The starting design was a nanobody that sat against its target, a VOC domain-containing protein, using all three CDR loops. CDR3 lay across a largely hydrophobic stretch of the target's strands, while CDR1 and CDR2 met an acidic patch and the C-terminal tail.

Target sequence: MNYDNFFYPAEDLDESKKFYNEVLELPIKFDFSQKGMIAFNVGNEEAAIIIKDKQKFPDIQPSVWIEVENVQTTYEKLLKKNVKFRSKPFKIPTGWVVELYDPSGNIIGITDYNTE

Starting nanobody: QVQLVESGGGLVQAGGSLRLSCAASGFRYRPKIMAWYRQAPGKQRELVAAINRYGRTNYADFVKGRFTISRGNAKNTVYLQMNSLSVEDTAVYYCATIRRLDYLFYTEYWGQGTQVTVSS

Structure prediction before any mutation:
């Protein structure tokens, strides 16, 4: 398992961009402001902090995303442990995803890069 | 800046073999997915093979065990071993990778391609 990315809501995308880029001095990794998202590098970490504009993504919640070798295998293993999922695994262009809840209701995303 | 450079294409007789190489630069970490695509004249670009960073591979049905995708010792190199080539394999072969922001937004990176021509 490895970190994939970290997601946080932004109430004002331009204000948040300045905070992460100028106040925290984090370099911009990708700037998709027109689509409501900006990613920042943190040191030598592969995983980025990604902010998402609440105006475009009103249901956005803070979440950590974790890369696994296979989402379906991980899903089945965790389902046997009575983990609560937002949905069954679903395919995206780059692989598979599924979201789950911890005991406190925090969202954890699970993803892989299996394009079949 | 991300760059993908293919090599190893050329002219080969039917039944022959070629080994394609793709060198990727501008990545700080091993790419999550590396893939080979091909495009024959008048046809759409199609997946040939893909490999993720865990070594899991995926092949198009037309490959039928003739091709093998692999990673080199260098973190940024992939190969396509192509055996038992036929005229239908004639195409430009492209190396590709992706970088993902979230499950809805991603960026694709493509090489310039290398020509493979199979003569009967």
């Amino acid at each position: 398992m490895n970190y994939d990315n970290f997601f946080y809501p932004a109430e004002d995308l331009d204000e948040s961009k300045k905070f992460y880029n100028e106040v925290l001095e984090l370099p911009i990794k990708f700037d998709f402001s027109q689509k409501g998202m900006i990613a920042f590098n943190v040191g030598n970490e592969e995983a980025a902090i990604i902010i998402k504009d609440k105006q475009k993504f009103p249901d956005i919640q803070p979440s950590v995303w974790i890369e696994v070798e296979n989402v379906q295998t991980t899903y089945e293993k965790l389902l046997k442990k009575n983990v609560k999922f937002r949905s069954k695994p679903f395919k995206i262009p780059t692989g598979w995803v599924v979201e789950l809840y911890d005991p406190s209701g925090n969202i954890i995303g699970i993803t892989d890069y299996n394009t079949e | 800046q991300v760059q993908l450079v293919e090599s190893g294409g050329g002219l080969v007789q039917a039944g022959g073999s070629l080994r394609l190489s793709c060198a990727a630069s501008g990545f700080r970490y091993r790419p999550k997915i590396m893939a080979w695509y091909r495009q024959a004249p008048g046809k759409q670009r199609e997946l040939v093979a893909a490999i993720n960073r865990y070594g899991r591979t995926n092949y198009a049905d037309f490959v039928k065990g003739r091709f093998t995708i692999s990673r080199g010792n260098a973190k940024n190199t992939v190969y396509l071993q192509m055996n038992s080539l036929s005229v239908e394999d004639t195409a430009v072969y492209y190396c590709a990778t992706i970088r993902r922001l979230d499950y809805l937004f991603y960026t694709e990176y493509w090489g310039q391609g290398t020509q493979v021509t199979v003569s009967s």

Residues are numbered sequentially along each chain, not by an antibody scheme. All structures, and all judgments of whether a mutation strengthened, weakened or maintained binding, were computed rather than measured. Each variant was made from and compared with the best design so far, called the reference.

The first mutation, R to L at position 100 in CDR3, was predicted to be harmful. The arginine had lain against target I92, T94, T111 and Y113, hydrogen bonding to T94, T111, Y113 and the backbone of D112. Leucine's side chain cannot make such bonds, which may explain the loss, but the variant could not be placed reliably on the target.

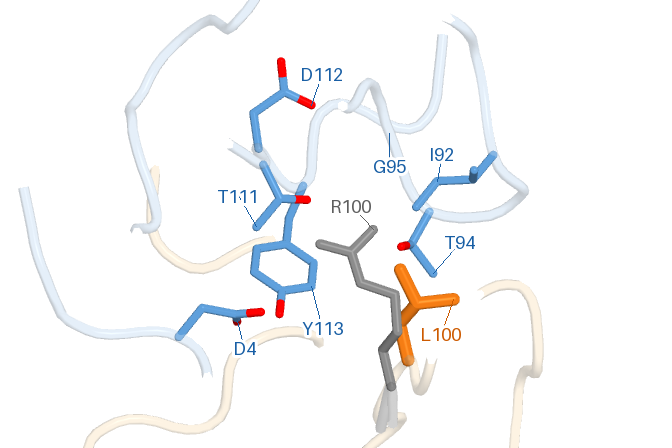
Binder position 100 is shown with the old R in gray and the new L in orange, among target residues in blue, including I92, T94, T111 and Y113. Here and below, any dashes link polar atoms that lie close in one sampled model; the text counts only contacts that most of the models share.

Changing L to D at position 104 in CDR3 was predicted to be helpful, and this variant became the reference. The leucine had made no lasting contact, and the aspartate only grazed target P93. Elsewhere, hydrogen bonds appeared from binder N58 to target T115 and from binder Y103 to target E99, so the benefit may have come indirectly, through the way the loops settled.

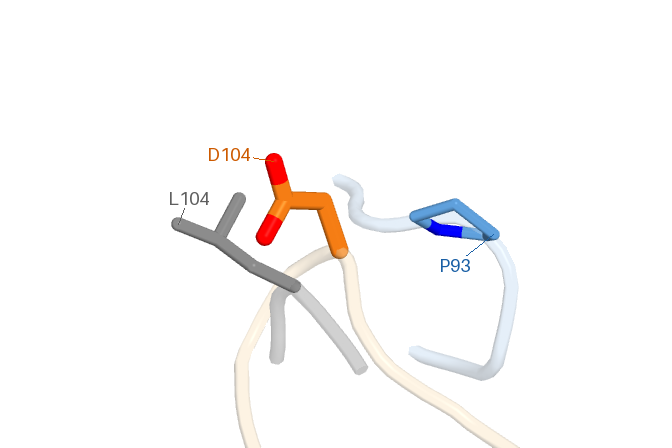
L to D at position 104 is shown beside target P93.

Next door, F to Y at position 105 was predicted to be harmless but no better, and the reference stood. The phenylalanine had rested on target F32, K35 and M37, and the tyrosine exchanged F32 for F57. Binder I33 lost target T94 and binder N58 lost its bond to target T115, with little net effect.

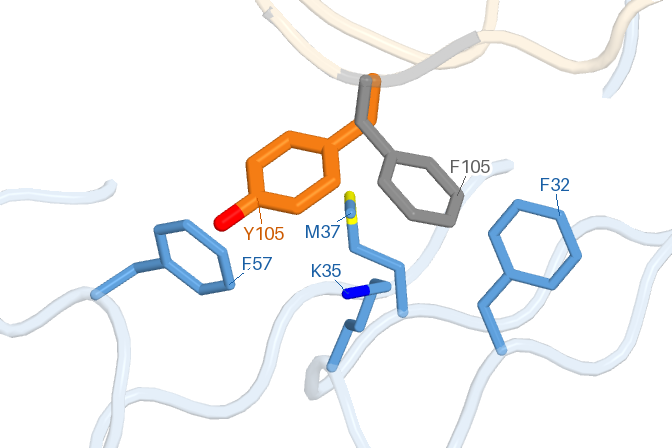
F to Y at position 105 is shown with target F32, K35, M37 and F57.

A charge reversal in CDR3, R to E at position 99, was predicted to be helpful and was carried forward. Both side chains leaned on target F30, but the glutamate added a salt bridge to target K29, a lysine that had faced the arginine's like charge in the starting design. Matching the charges probably accounted for the gain, perhaps aided by a new contact between binder T107 and target F30.

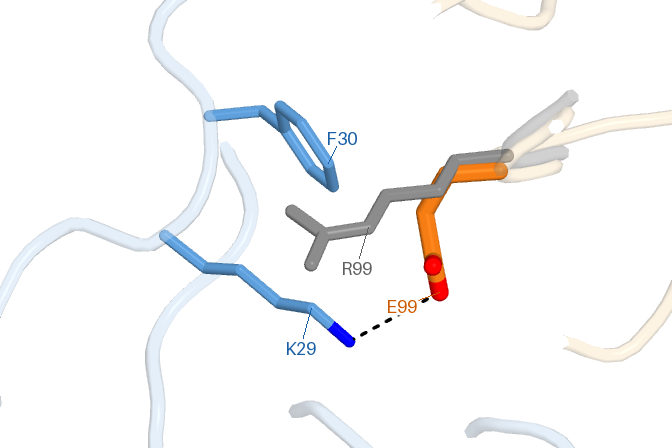
R to E at position 99 is shown with target K29 and F30.

In CDR1, R to T at position 28 was predicted to be neutral and was not kept. The arginine had touched target N44 and hydrogen bonded to target N41 and the backbone of G43 and E45, whereas threonine merely brushed N44. Several CDR3 contacts shifted too, including loss of the bridge to target K29. Either the lost contacts were worth little, or gains such as binder T107 reaching target F32 offset them.

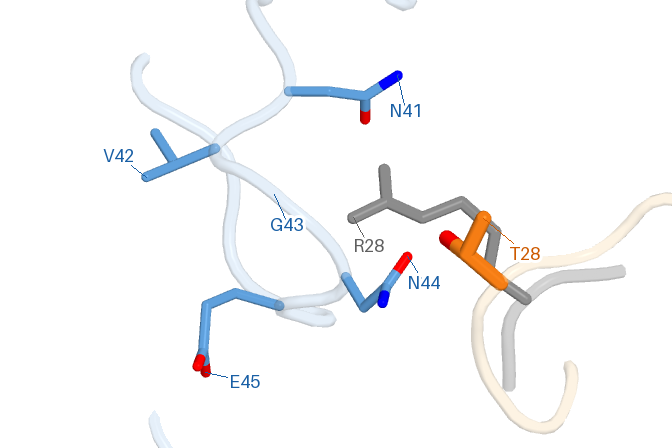
R to T at position 28 is shown along the target loop from N41 to E45.

The variant with F to D at position 105 was also predicted to be harmless, leaving the reference unchanged. Aspartate gave up target F32 but stayed against target K35 and M37, forming a salt bridge with K35. That charge pair plausibly made up for the missing ring.

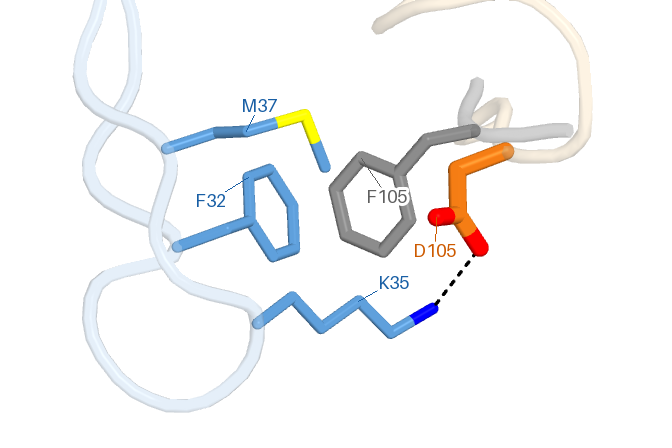
F to D at position 105 is shown with target F32, K35 and M37.

Swapping R to K at position 28 was predicted to make no real difference, so arginine stayed. Lysine kept the hydrogen bond to the target's G43 backbone and added one to N44, while dropping those to N41 and E45. Together with the threonine result, this suggested that the exact bonding to this target loop mattered little.

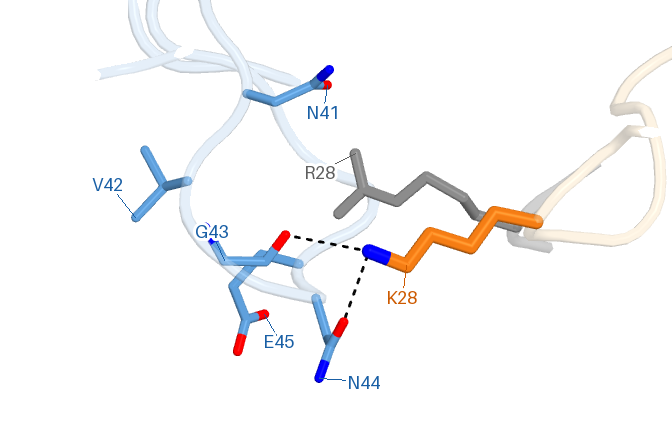
R to K at position 28 is shown with target N41, G43, N44 and E45.

In CDR2, Y to K at position 54 was predicted to be harmless, though it did not displace the reference. The tyrosine had covered target V68 and E69, and the lysine found no stable partner. The contacts did not explain this tolerance, although a positive charge near target E67 and E69 might have compensated at a distance.

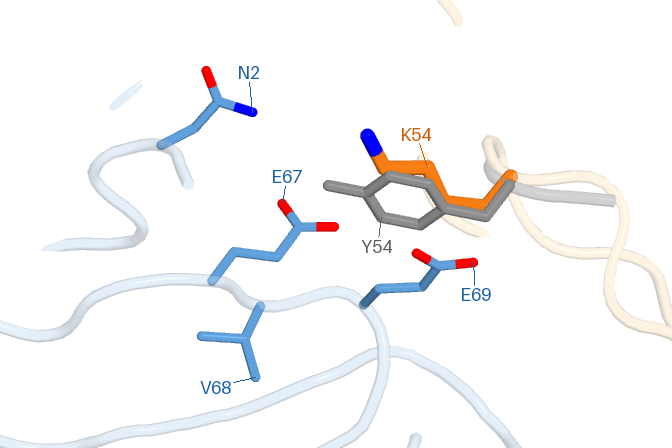
Y to K at position 54 is shown with target N2, E67, V68 and E69.

Trimming Y to S at position 29 in CDR1 was predicted to be neutral and was not adopted. The ring had stretched along target N44, E45 and E46, with a hydrogen bond to the N44 backbone. Serine reached only E46 but hydrogen bonded to it, so a small polar group seemed adequate beside this polar loop.

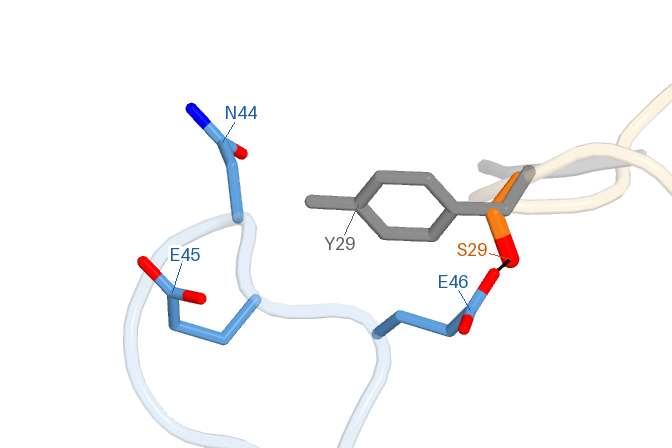
Y to S at position 29 is shown with target N44, E45 and E46.

Back in CDR3, Y to L at position 106 was predicted to be harmful. The tyrosine had lain over target P93 and T94, while leucine scarcely reached T94, and the bridge from binder E99 to target K29 also disappeared. Aromatic rings stack well against proline, and a shorter, branched side chain probably could not cover the same surface.

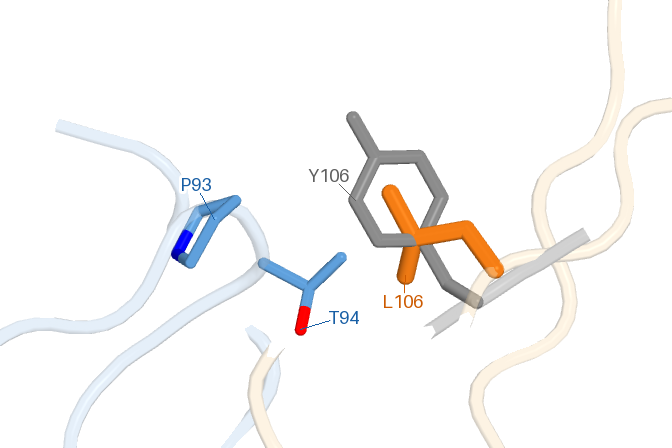
Y to L at position 106 is shown with target P93 and T94.

The mutation N to T at position 52 in CDR2 was predicted to be harmless, with no gain to carry forward. The asparagine had sat against target Y113 and hydrogen bonded to its backbone and to target N114, whereas threonine simply touched N114. Nearby, binder Y54 picked up target N2 and E67, which may have balanced the loss.

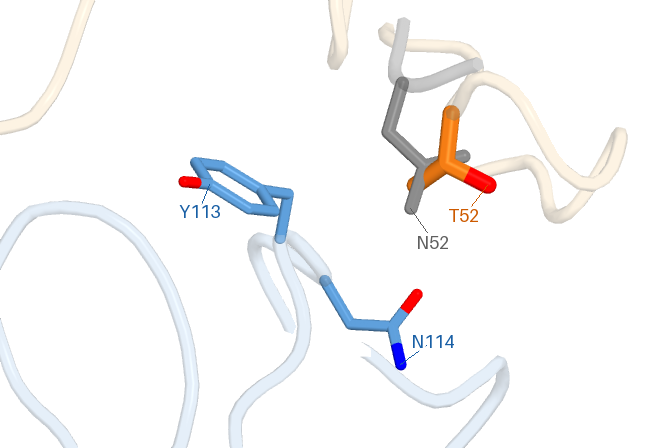
N to T at position 52 is shown with target Y113 and N114.

In CDR1, R to E at position 30 was predicted to be helpful, giving a new reference. Neither side chain did more than skim target E46, and the only gain was a hydrogen bond from binder Y29 to the backbone of target E45. Direct contacts did not explain why an acid should help beside an acidic loop; an effect on the shape of CDR1 was one possibility.

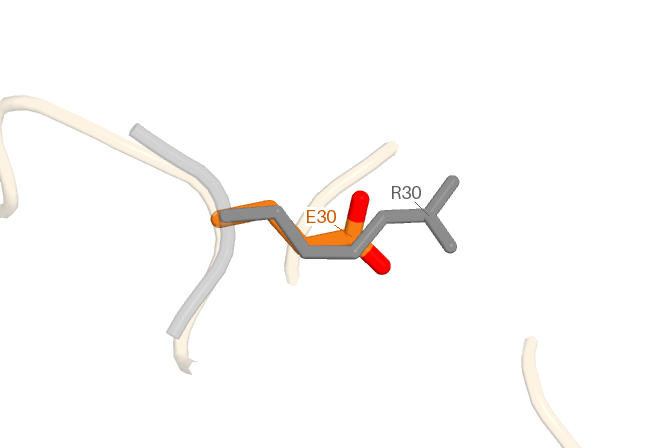
R to E at position 30 is shown with no target residue near enough to be drawn.

Exchanging I to L at position 33, also in CDR1, was predicted to be neutral, and isoleucine remained. It had contacted target T94 and Y113, while leucine met target T115 instead, apparently an even trade.

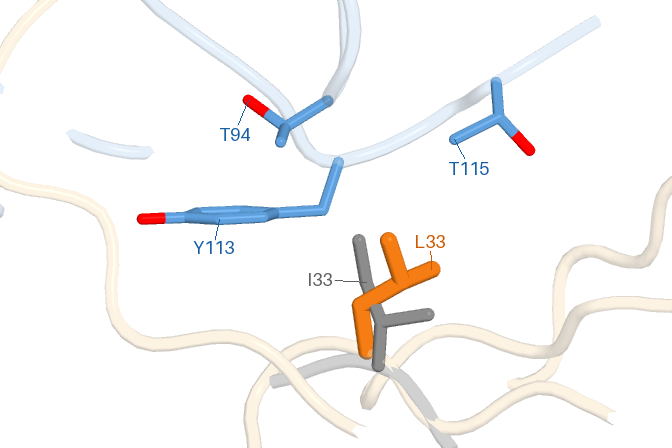
I to L at position 33 is shown with target T94, Y113 and T115.

The CDR3 mutation T to I at position 107 was predicted to be helpful and joined the reference. Threonine had touched target F30 alone, whereas isoleucine spanned target F30 and F32. A larger, nonpolar side chain likely suited these rings better. Elsewhere, binder R100 gained a backbone hydrogen bond with target N5 and binder Y103 settled against target E99, although binder D102 left target F7.

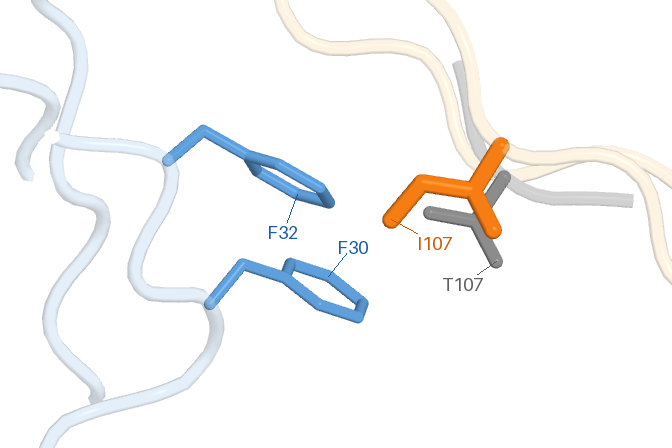
T to I at position 107 is shown with target F30 and F32.

Enlarging F to W at position 105 was predicted to be severely harmful. The tryptophan abandoned target F32, K35 and M37 and lay on target P93 instead. Other contacts moved as well, with binder I98 losing target T94 and Y113. Since tyrosine and aspartate had both been tolerated here, the likeliest problem was bulk, with the indole forcing the loop into another arrangement.

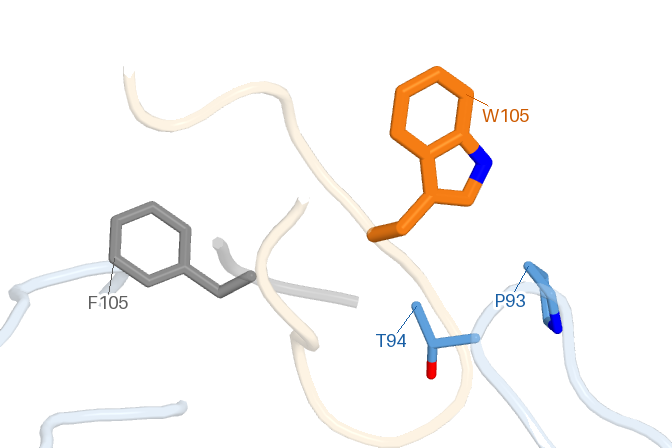
F to W at position 105 is shown with target P93 and T94, with the old binder laid onto the new pose.

In CDR1, K to N at position 32 was predicted to be harmful. The lysine had formed salt bridges with target D4 and E67 while resting on target Y113. Asparagine kept Y113 and hydrogen bonded to E67, but a neutral amide was probably a poor substitute for a charge between acids. The recently gained contacts of binder R100 and Y103 were lost too.

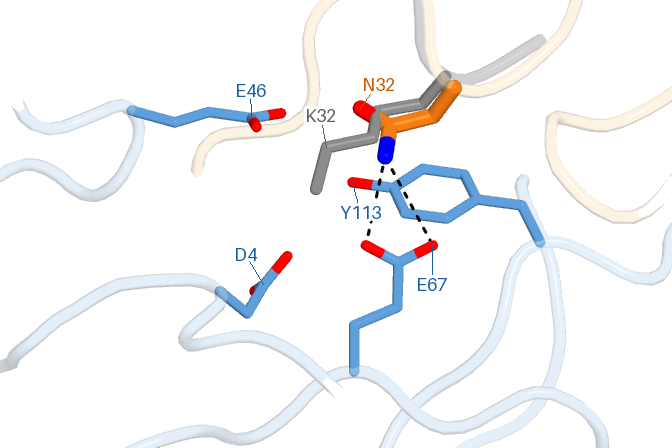
K to N at position 32 is shown with target D4, E46, E67 and Y113.

At the same site, K to M at position 32 was predicted to be very harmful. Methionine, close to lysine in shape, lay against target E67 and Y113 but made no polar bond, and the same R100 and Y103 contacts went. The order of lysine, then asparagine, then methionine suggested that these target acids wanted a positive charge, with a hydrogen bond only a partial replacement.

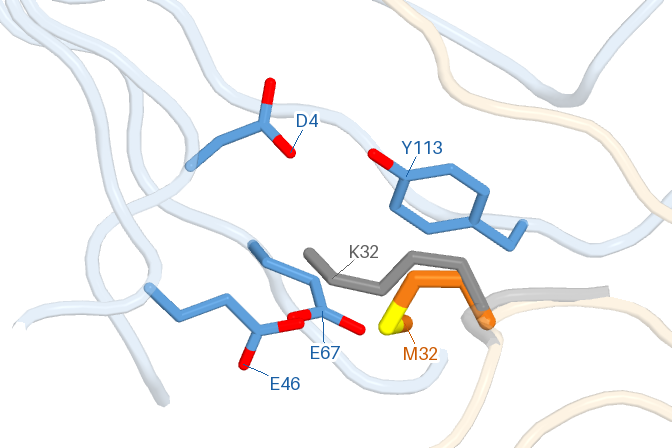
K to M at position 32 is shown with target D4, E46, E67 and Y113.

Changing Y to N at position 54 in CDR2 was predicted to be harmful. The ring's contact with target V68 and E69 gave way to a glancing approach to E67 and E69. Binder I98, R100 and Y103 also lost contacts, though binder R56 gained a salt bridge to target E116. Lysine had been tolerated here in an earlier reference, so asparagine may have suffered from offering neither a broad surface nor a positive charge.

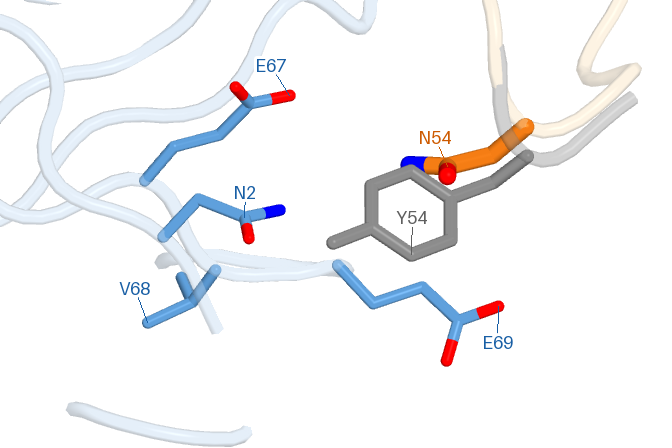
Y to N at position 54 is shown with target N2, E67, V68 and E69.

The best design carried R to E at position 30, R to E at position 99, L to D at position 104 and T to I at position 107. It was predicted to bind far better than the starting nanobody, and its interface was modelled with confidence.

Final nanobody: QVQLVESGGGLVQAGGSLRLSCAASGFRYEPKIMAWYRQAPGKQRELVAAINRYGRTNYADFVKGRFTISRGNAKNTVYLQMNSLSVEDTAVYYCATIERLDYDFYIEYWGQGTQVTVSS

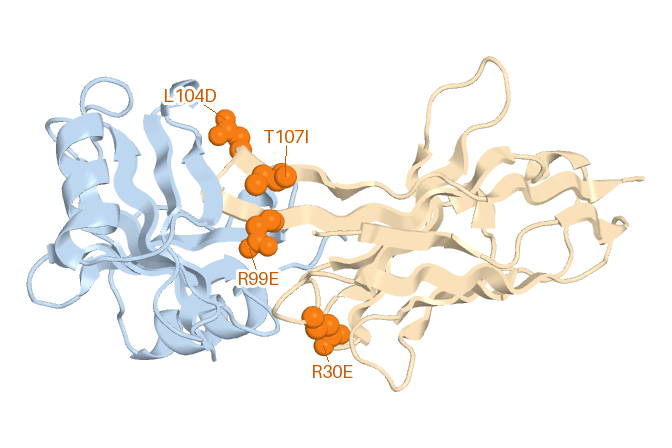
The whole final complex is shown with the target in pale blue, the binder in pale orange and the side chains that differ from the start as orange spheres.

Against this target, the predictions favored charges matched to their local partners: a lysine at binder position 32 between target D4 and E67, a glutamate at binder 99 facing target K29, and an arginine at binder 100 hydrogen bonding among target T94, T111 and Y113. They also favored an aromatic ring at binder 106 over target P93, a hydrophobic side chain at binder 107 against target F30 and F32, and tyrosine or possibly lysine at binder 54. Acids at binder 30 and 104 were preferred for reasons that direct contacts left unclear. Binder R53, L101, D102 and Y103 contacted the target in both the starting and final designs but were never varied, while binder positions 28, 29, 33 and 52 accepted the replacements tried.

The changes to avoid in the binder, by the same predictions, were removing the positive charge at 32, putting leucine at 100 or 106, putting asparagine at 54, and placing a side chain as bulky as tryptophan at 105, where phenylalanine, tyrosine and aspartate all served.